# Designing a nanobody against TFB5

The target was general transcription and DNA repair factor IIH subunit TFB5.

Target sequence: MVHATKGVLVTCDATMKQFLLFLDKEHHFIIKDLDETHLLVDAAKATLIQEKMNEMYEENTYVPIKTDN

Starting nanobody, numbered sequentially along the chain: QVQLQESGGGLVQAGGSLRLSCTVSGRSFSDSFMGWFRQAAGKGREFVAAMFIDGGNTYHTDSVKGRFTISKDSAKNTMYLQMNSLKPEDTAVYYCAHVDLSDPNPNPIYEFNWGQGTQVTVSS

Folding the sequences together gives this model.
Amino acid sequence: MVHATKGVLVTCDATMKQFLLFLDKEHHFIIKDLDETHLLVDAAKATLIQEKMNEMYEENTYVPIKTDN
Amino acid sequence: QVQLQESGGGLVQAGGSLRLSCTVSGRSFSDSFMGWFRQAAGKGREFVAAMFIDGGNTYHTDSVKGRFTISKDSAKNTMYLQMNSLKPEDTAVYYCAHVDLSDPNPNPIYEFNWGQGTQVTVSS
Repeated sequence: MVHATKGVLVTCDATMKQFLLFLDKEHHFIIKDLDETHLLVDAAKATLIQEKMNEMYEENTYVPIKTDN
Repeated sequence: QVQLQESGGGLVQAGGSLRLSCTVSGRSFSDSFMGWFRQAAGKGREFVAAMFIDGGNTYHTDSVKGRFTISKDSAKNTMYLQMNSLKPEDTAVYYCAHVDLSDPNPNPIYEFNWGQGTQVTVSS
């Protein structure tokens, strides 16, 4: 299988961003911290990041994309 | 479907300059995040520079900061990478990347669309 890696732009609210910055200390996926609500992430880690974000969303009853910052 | 047309690559001596272009059709240019990545032979694809087209904020990797400048011409639906003071280690295939931000998307993760790449070769 050919690894056709696409770039990944992640949108997040302030709480999610703090969570992702914490995870980055161990998993090292952030290519560039863009601004308060955007990160550029290693495409190889996109599945891991999605899983971690989904787990956090499921623990909260609110959908972060609609955001209640 | 987005179409990305890269140009401007070539052979240049160390210390020289090139300007890469990437023209977007089929999807929004103004409501997008765009950038340049590069891949040297035998290596993975590396981030070089990016920008939010509408907002104008730009980002560069440390090794090119001060030498490369990302910019745009919205009338031409084109993003540029001005590469100055080129070094042999800048030799790579440079890829244009585009994320369409105009569509509503509940998924917080946006995948890039890639161009075909343009070769930059810097001789010593």

All structures and binding effects described here, however plausible, were computed rather than measured.

## The CDR contacts with the target's strands

The first candidate combined Y59E and F112Q. In the starting binder, Y59 of CDR2 rested on target K32 and L34, and F112 of CDR3 on target G7 and L40. Together, the mutations were predicted to strongly disfavor binding, and no reliable pose emerged. Replacing both rings with polar groups probably sacrificed nonpolar packing, though neither mutation could be blamed alone.

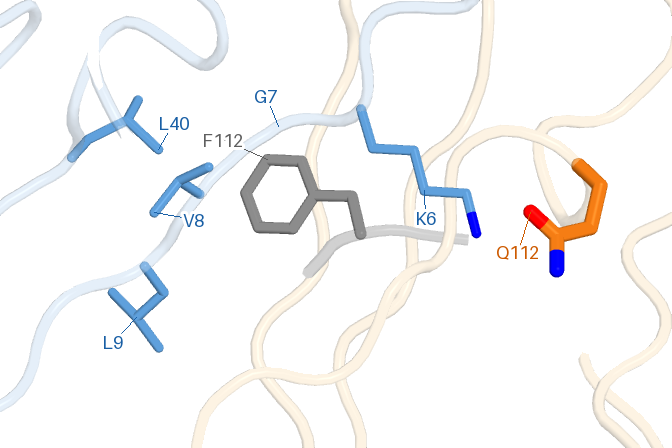
F112Q is overlaid on the earlier pose, with the old side chain gray, the new one orange, and target residues, including G7 and L40, blue. Only one of the repeated predictions is pictured each time, with dashes for its possible hydrogen bonds; only those that persist from model to model count as bonds in the text.

The next candidate carried only F33N, at a CDR1 position that lay against target L9 and L34. Predicted affinity fell far below that of the starting design. The binder could not be placed with confidence, suggesting that a small amide was a poor substitute for a ring against these leucines.

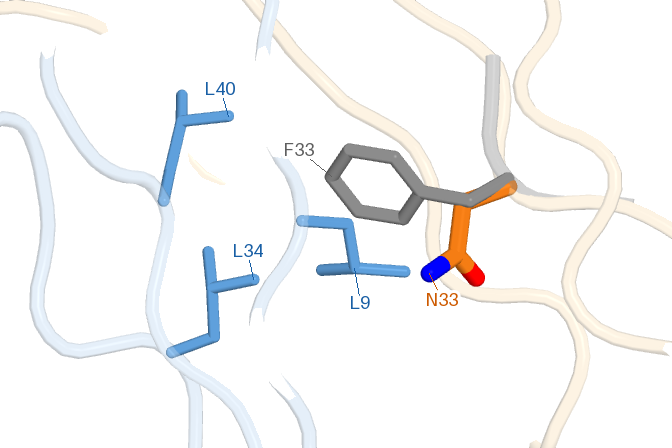
F33N is overlaid on the earlier pose beside target L9, L34 and L40.

P108I was then paired with F112Y. Binder P108 hydrogen-bonded through its backbone to target T11 and touched M53, while F112 covered target G7 and L40. With both mutations included, the binder was expected to underperform the starting design. Its pose was uncertain; losing proline's rigidity or adding a hydroxyl at a nonpolar site might have been responsible.

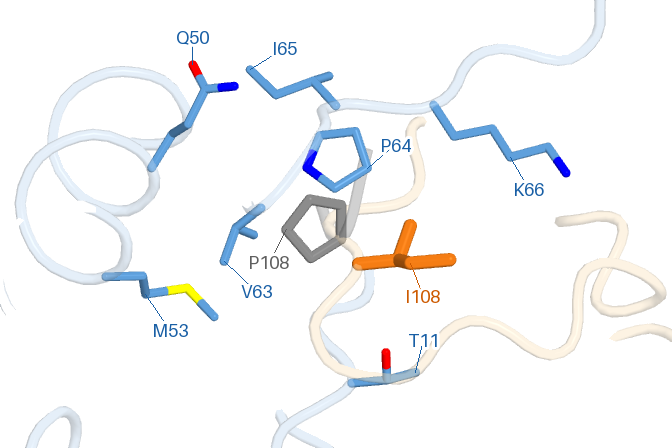
P108I is shown near target T11, M53 and V63 through K66.

N107L changed a CDR3 residue that only grazed target Q50. Carrying it, the binder showed improved predicted binding and became the current lead. L107 merely brushed target T11, F112 gained packing against target V8, and P108 lost a hydrogen bond to target T11 and its contact with M53. These contacts did not clearly explain the gain.

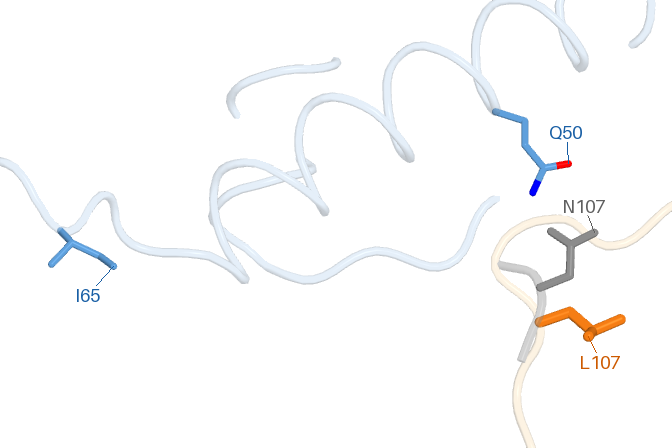
N107L is shown with target Q50 and I65.

## Around target L9 and L34

On the N107L lead, P104G was combined with Y110R. P104 had no lasting target contact, whereas Y110 packed against target L9 and paired with its backbone. The mutations were predicted to disfavor binding. In a shifted pose, G104 remained unengaged, and R110 kept the backbone bond and added a hydrogen bond to target T11, but binder F52 left target L34. Lost packing or glycine's flexibility may have outweighed the new bond.

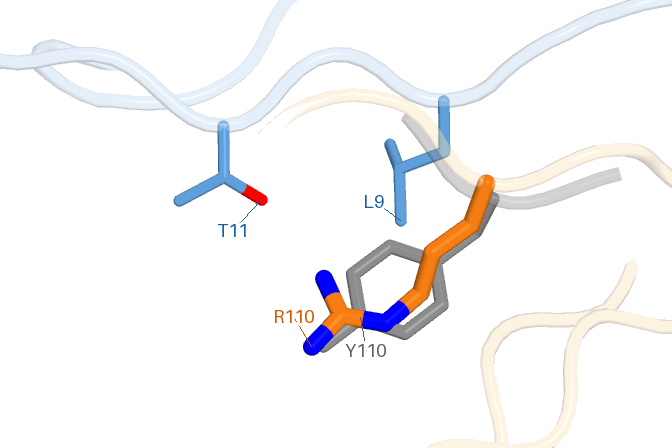
Y110R is shown beside target L9 and T11.

Another candidate joined F33V to F112Q, replacing the rings over target L9 and L34 and over target G7, V8 and L40, respectively. Computed affinity dropped sharply. No dependable pose was found, plausibly because valine lacked the reach of one ring and glutamine the nonpolar character of the other.

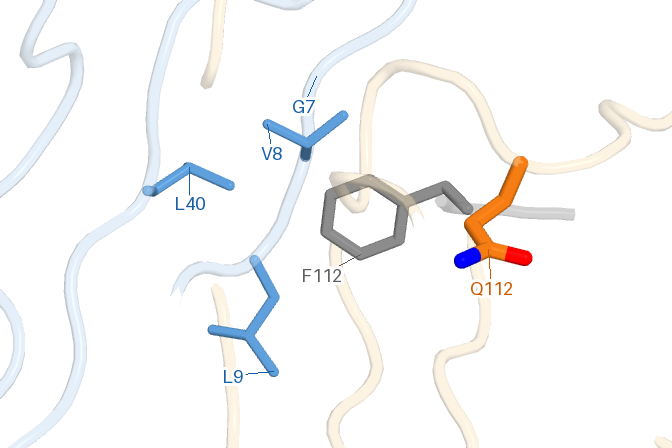
F112Q is overlaid on the earlier pose near target G7, V8, L9 and L40.

F33Y and F112Y kept those same rings, which flanked the target's G7 to L9 stretch, but gave each a hydroxyl. With this pair present, the binder was expected to fall far short of the current lead. Its placement was unresolved. Hydroxyls can be costly to bury without hydrogen-bond partners, which may have applied at either site.

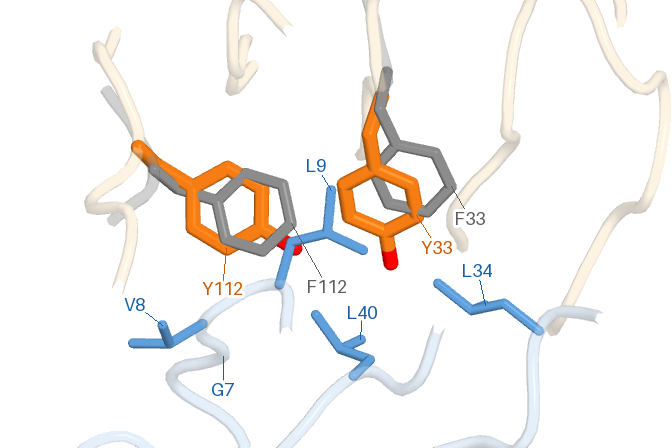
F33Y and F112Y are shown with target G7, V8, L9, L34 and L40.

Y59R and Y110L replaced the tyrosine on target K32 and L34 and the tyrosine on target L9. Carrying both, the binder was greatly impaired in predicted binding and had no convincing pose. Charge repulsion between R59 and target K32 was one possible cause, and lost aromatic packing another.

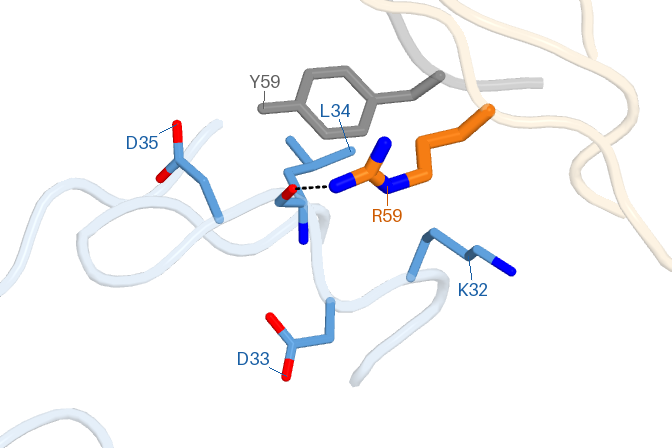
Y59R is shown beside target K32 through D35.

Y110R returned with F112V, altering the residues that lay on target L9 and on target G7, V8 and L40. This combination disfavored binding in the prediction, so the N107L design remained the lead. R110 kept its backbone bond to target L9, and V112 formed one to target G7 but did not reach L40. Among other changes, binder F52 lost target L34. Valine may have been too short for this site.

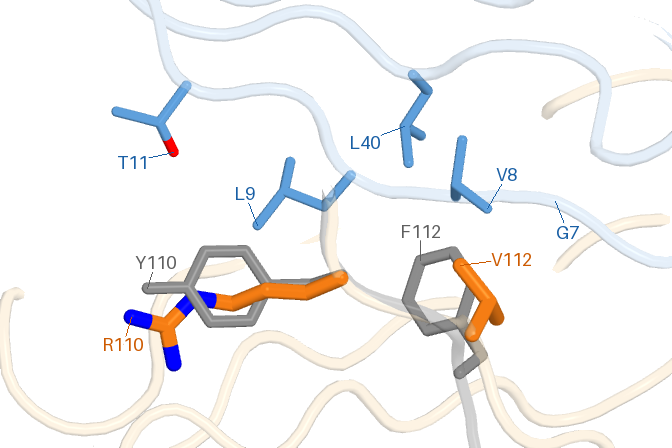
F112V and Y110R are shown with target G7, V8, L9, T11 and L40.

## CDR3, target T11 and the C-terminal tail

N105S and P108T came next. N105 had no stable target contact, and P108 made only a backbone bond to target T11. Predicted affinity rose, and both mutations joined N107L in the current lead. The pose shifted: the backbones of S105 and T108 each added hydrogen bonding to target T11, and T108 touched target K66. Binder R27 formed a salt bridge with target D68, and binder V99 reached target L9. Unlike proline, threonine has a backbone NH to donate, which may have helped, although the mutations were not tested separately.

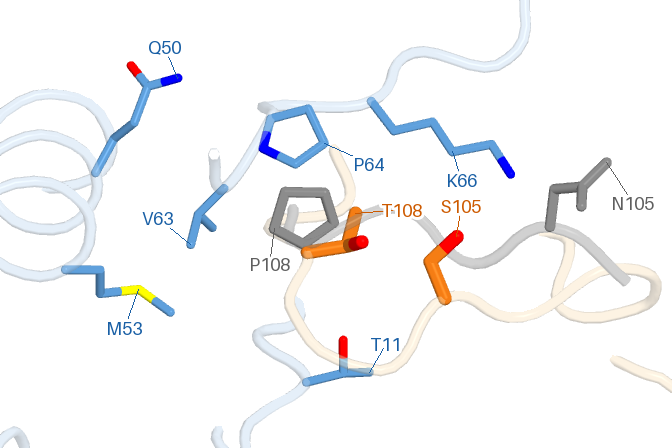
P108T and N105S are shown near target T11, M53, P64 and K66.

The following candidate carried T108Y and E111Y. T108 engaged target T11 and K66, while E111 lay against target I65 and T67 and paired with the backbone of K66. As long as both tyrosines were included, the binder was expected to trail the lead badly. In a shifted pose, Y108 stayed on target T11, Y111 moved to target V8 and A46, and the salt bridge to target D68 disappeared. The bulky rings probably loosened the hold on the tail.

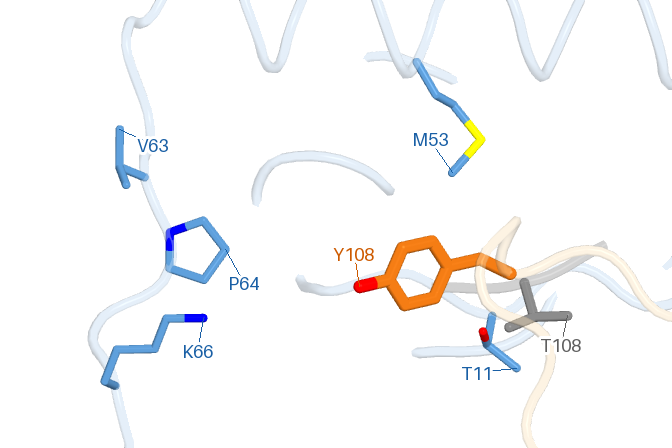
T108Y is shown with target T11, M53, V63, P64 and K66.

L107T and Y110S introduced small polar side chains. In this lead, L107 contacted target C12 and Y57, and Y110 covered target L9, T11 and K66. Carrying the pair, the binder was severely impaired in modelled binding. It adopted a different pose, with T107 bonded to the backbone of target D33 and S110 making no lasting contact. The larger side chains had probably helped seat the loop.

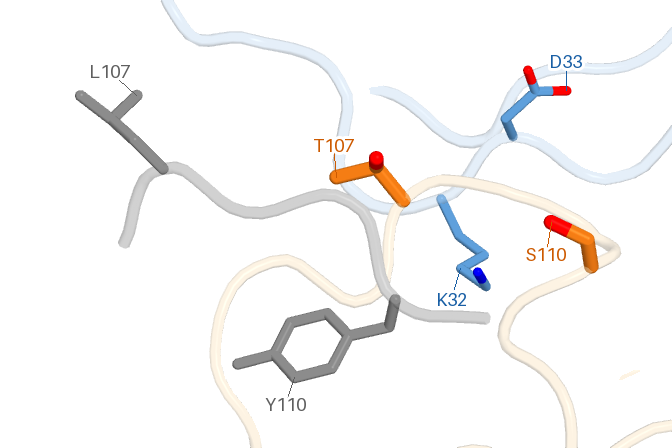
L107T and Y110S are shown near target K32 and D33, with the old binder overlaid on the new pose.

F52K was tried with Y110F. F52 of CDR2 sat against target L34 and H38, and Y110 against target L9, T11 and K66. The mutations were predicted to disfavor binding heavily, and no trustworthy pose resulted. Placing a charge against target L34 seemed the harsher change, but loss of the tyrosine hydroxyl could also have mattered.

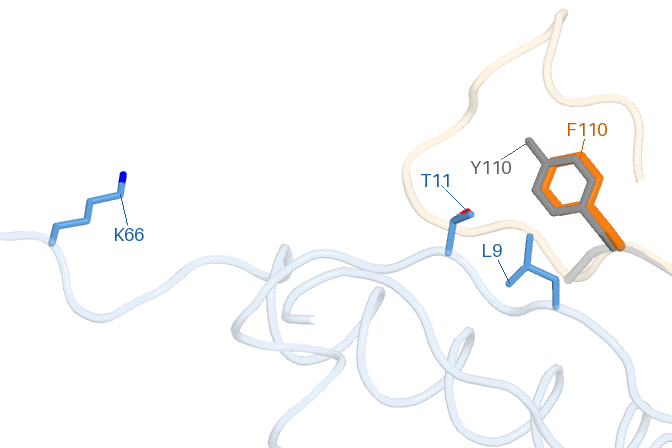
Y110F is shown beside target L9, T11 and K66.

Y110R was next combined with F112L. Y110 still lay across target L9, T11 and K66, and F112 across target G7, V8, L9 and L40. Computed affinity went up, making this candidate the current lead. R110 retained the backbone bond to target L9 and hydrogen-bonded to T11. L112 preserved the ring's packing partners and added a backbone bond to target G7.

Binder D103 also formed a salt bridge with target K66, and L107 and T108 reached target V63 and P64, while some bonds to target T11 and C12 were lost. Leucine apparently allowed backbone pairing while, unlike valine, still reaching target L40. However, the earlier Y110R candidates also lacked S105 and T108, so the surrounding loop may have mattered too.

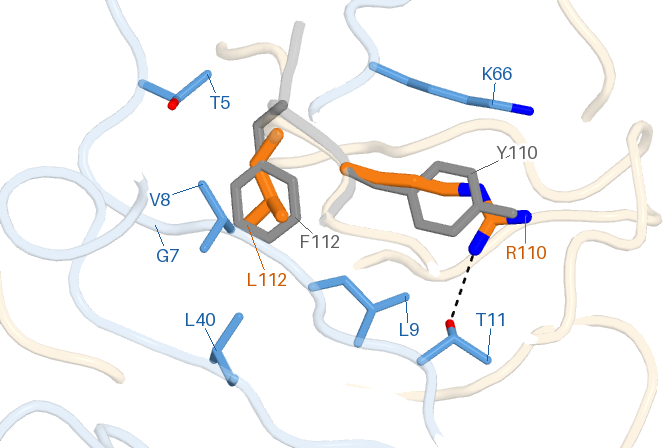
F112L and Y110R are shown near target G7, V8, L9, T11, L40 and K66.

P106Y and T108E were made on this lead. P106 only skimmed target T11, C12 and D13, while T108 hydrogen-bonded to the backbones of target T11 and P64. With both included, the binder was expected to underperform the lead by a wide margin. Y106 gained no firm contact, E108 lost the bond to target P64, and R110 lost its bond to target T11. Glutamate probably could not replace threonine's hydroxyl as a donor.

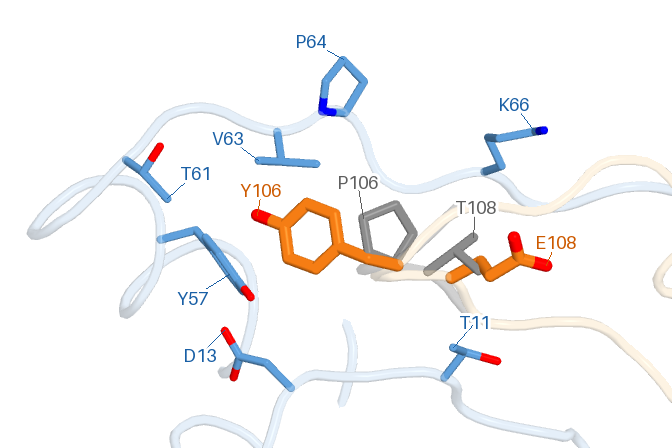
T108E and P106Y are shown near target T11, D13, Y57, P64 and K66.

D100I and R110M each removed a charge. D100 had no persistent target contact, and R110 bonded to target L9 and T11. Carrying these mutations, the binder was impaired in predicted binding, and neither was kept. I100 contacted target D68, and M110 kept the backbone bond while resting on target K66 and D68. Side-chain hydrogen bonds to target T11 and P64 were lost, and the new packing presumably did not compensate.

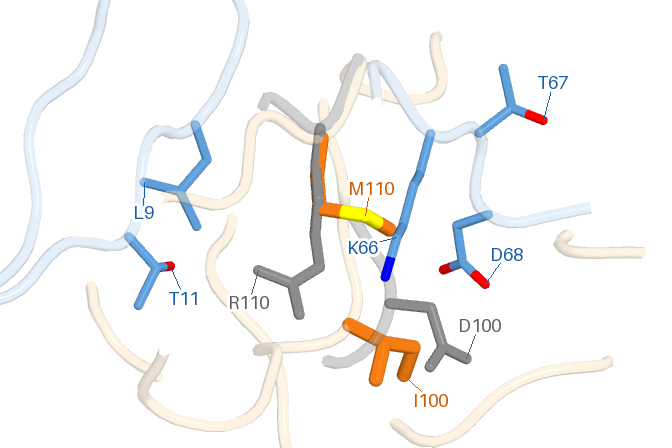
R110M and D100I are shown with target L9, T11 and K66 through D68.

## The interface as a whole

The best design carried N105S, N107L, P108T, Y110R and F112L. It was predicted to bind far better than the starting nanobody, with a confidently modelled interface.

Final sequence: QVQLQESGGGLVQAGGSLRLSCTVSGRSFSDSFMGWFRQAAGKGREFVAAMFIDGGNTYHTDSVKGRFTISKDSAKNTMYLQMNSLKPEDTAVYYCAHVDLSDPSPLTIRELNWGQGTQVTVSS

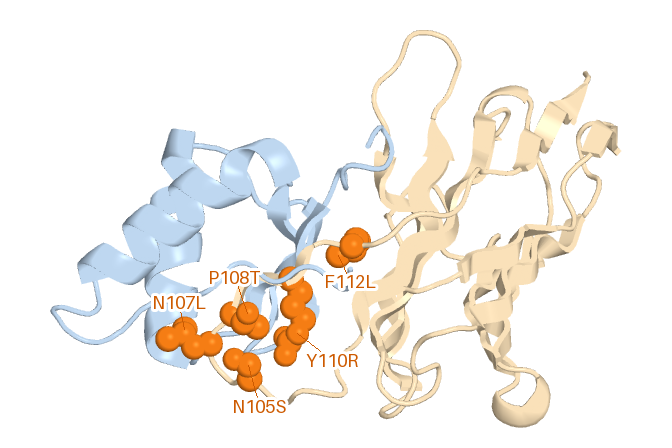
The final complex is shown with the target pale blue, the binder pale orange and the mutated side chains as orange spheres.

The predictions favored a binder that covered the target's strands with aromatic side chains. Binder F33, F52 and Y59 surrounded target L34, while framework F37 and F47 covered target I31 and L40. Of these, only F33 was mutated alone.

They also favored a CDR3 that paired its backbone with both the target's G7 to T11 strand and its tail. Binder residues 108, 110 and 112 bonded to the strand, while I109 and E111 bonded to the tail, with I109 nestled among target V8, V10, I49 and M53. The preferred side chains were leucine at 107, a small hydroxyl-bearing threonine at 108, and a nonpolar residue at 112 long enough to reach target L40. Position 110 suited tyrosine, or arginine when accompanied by L112 in the S105 and T108 loop.

Although most evidence came from paired mutations, the predictions argued against replacing F33, putting charges at 52 or 59, or introducing polar groups at 112. They likewise disfavored larger residues at 108, tyrosine at 111, and small polar residues at 107 and 110.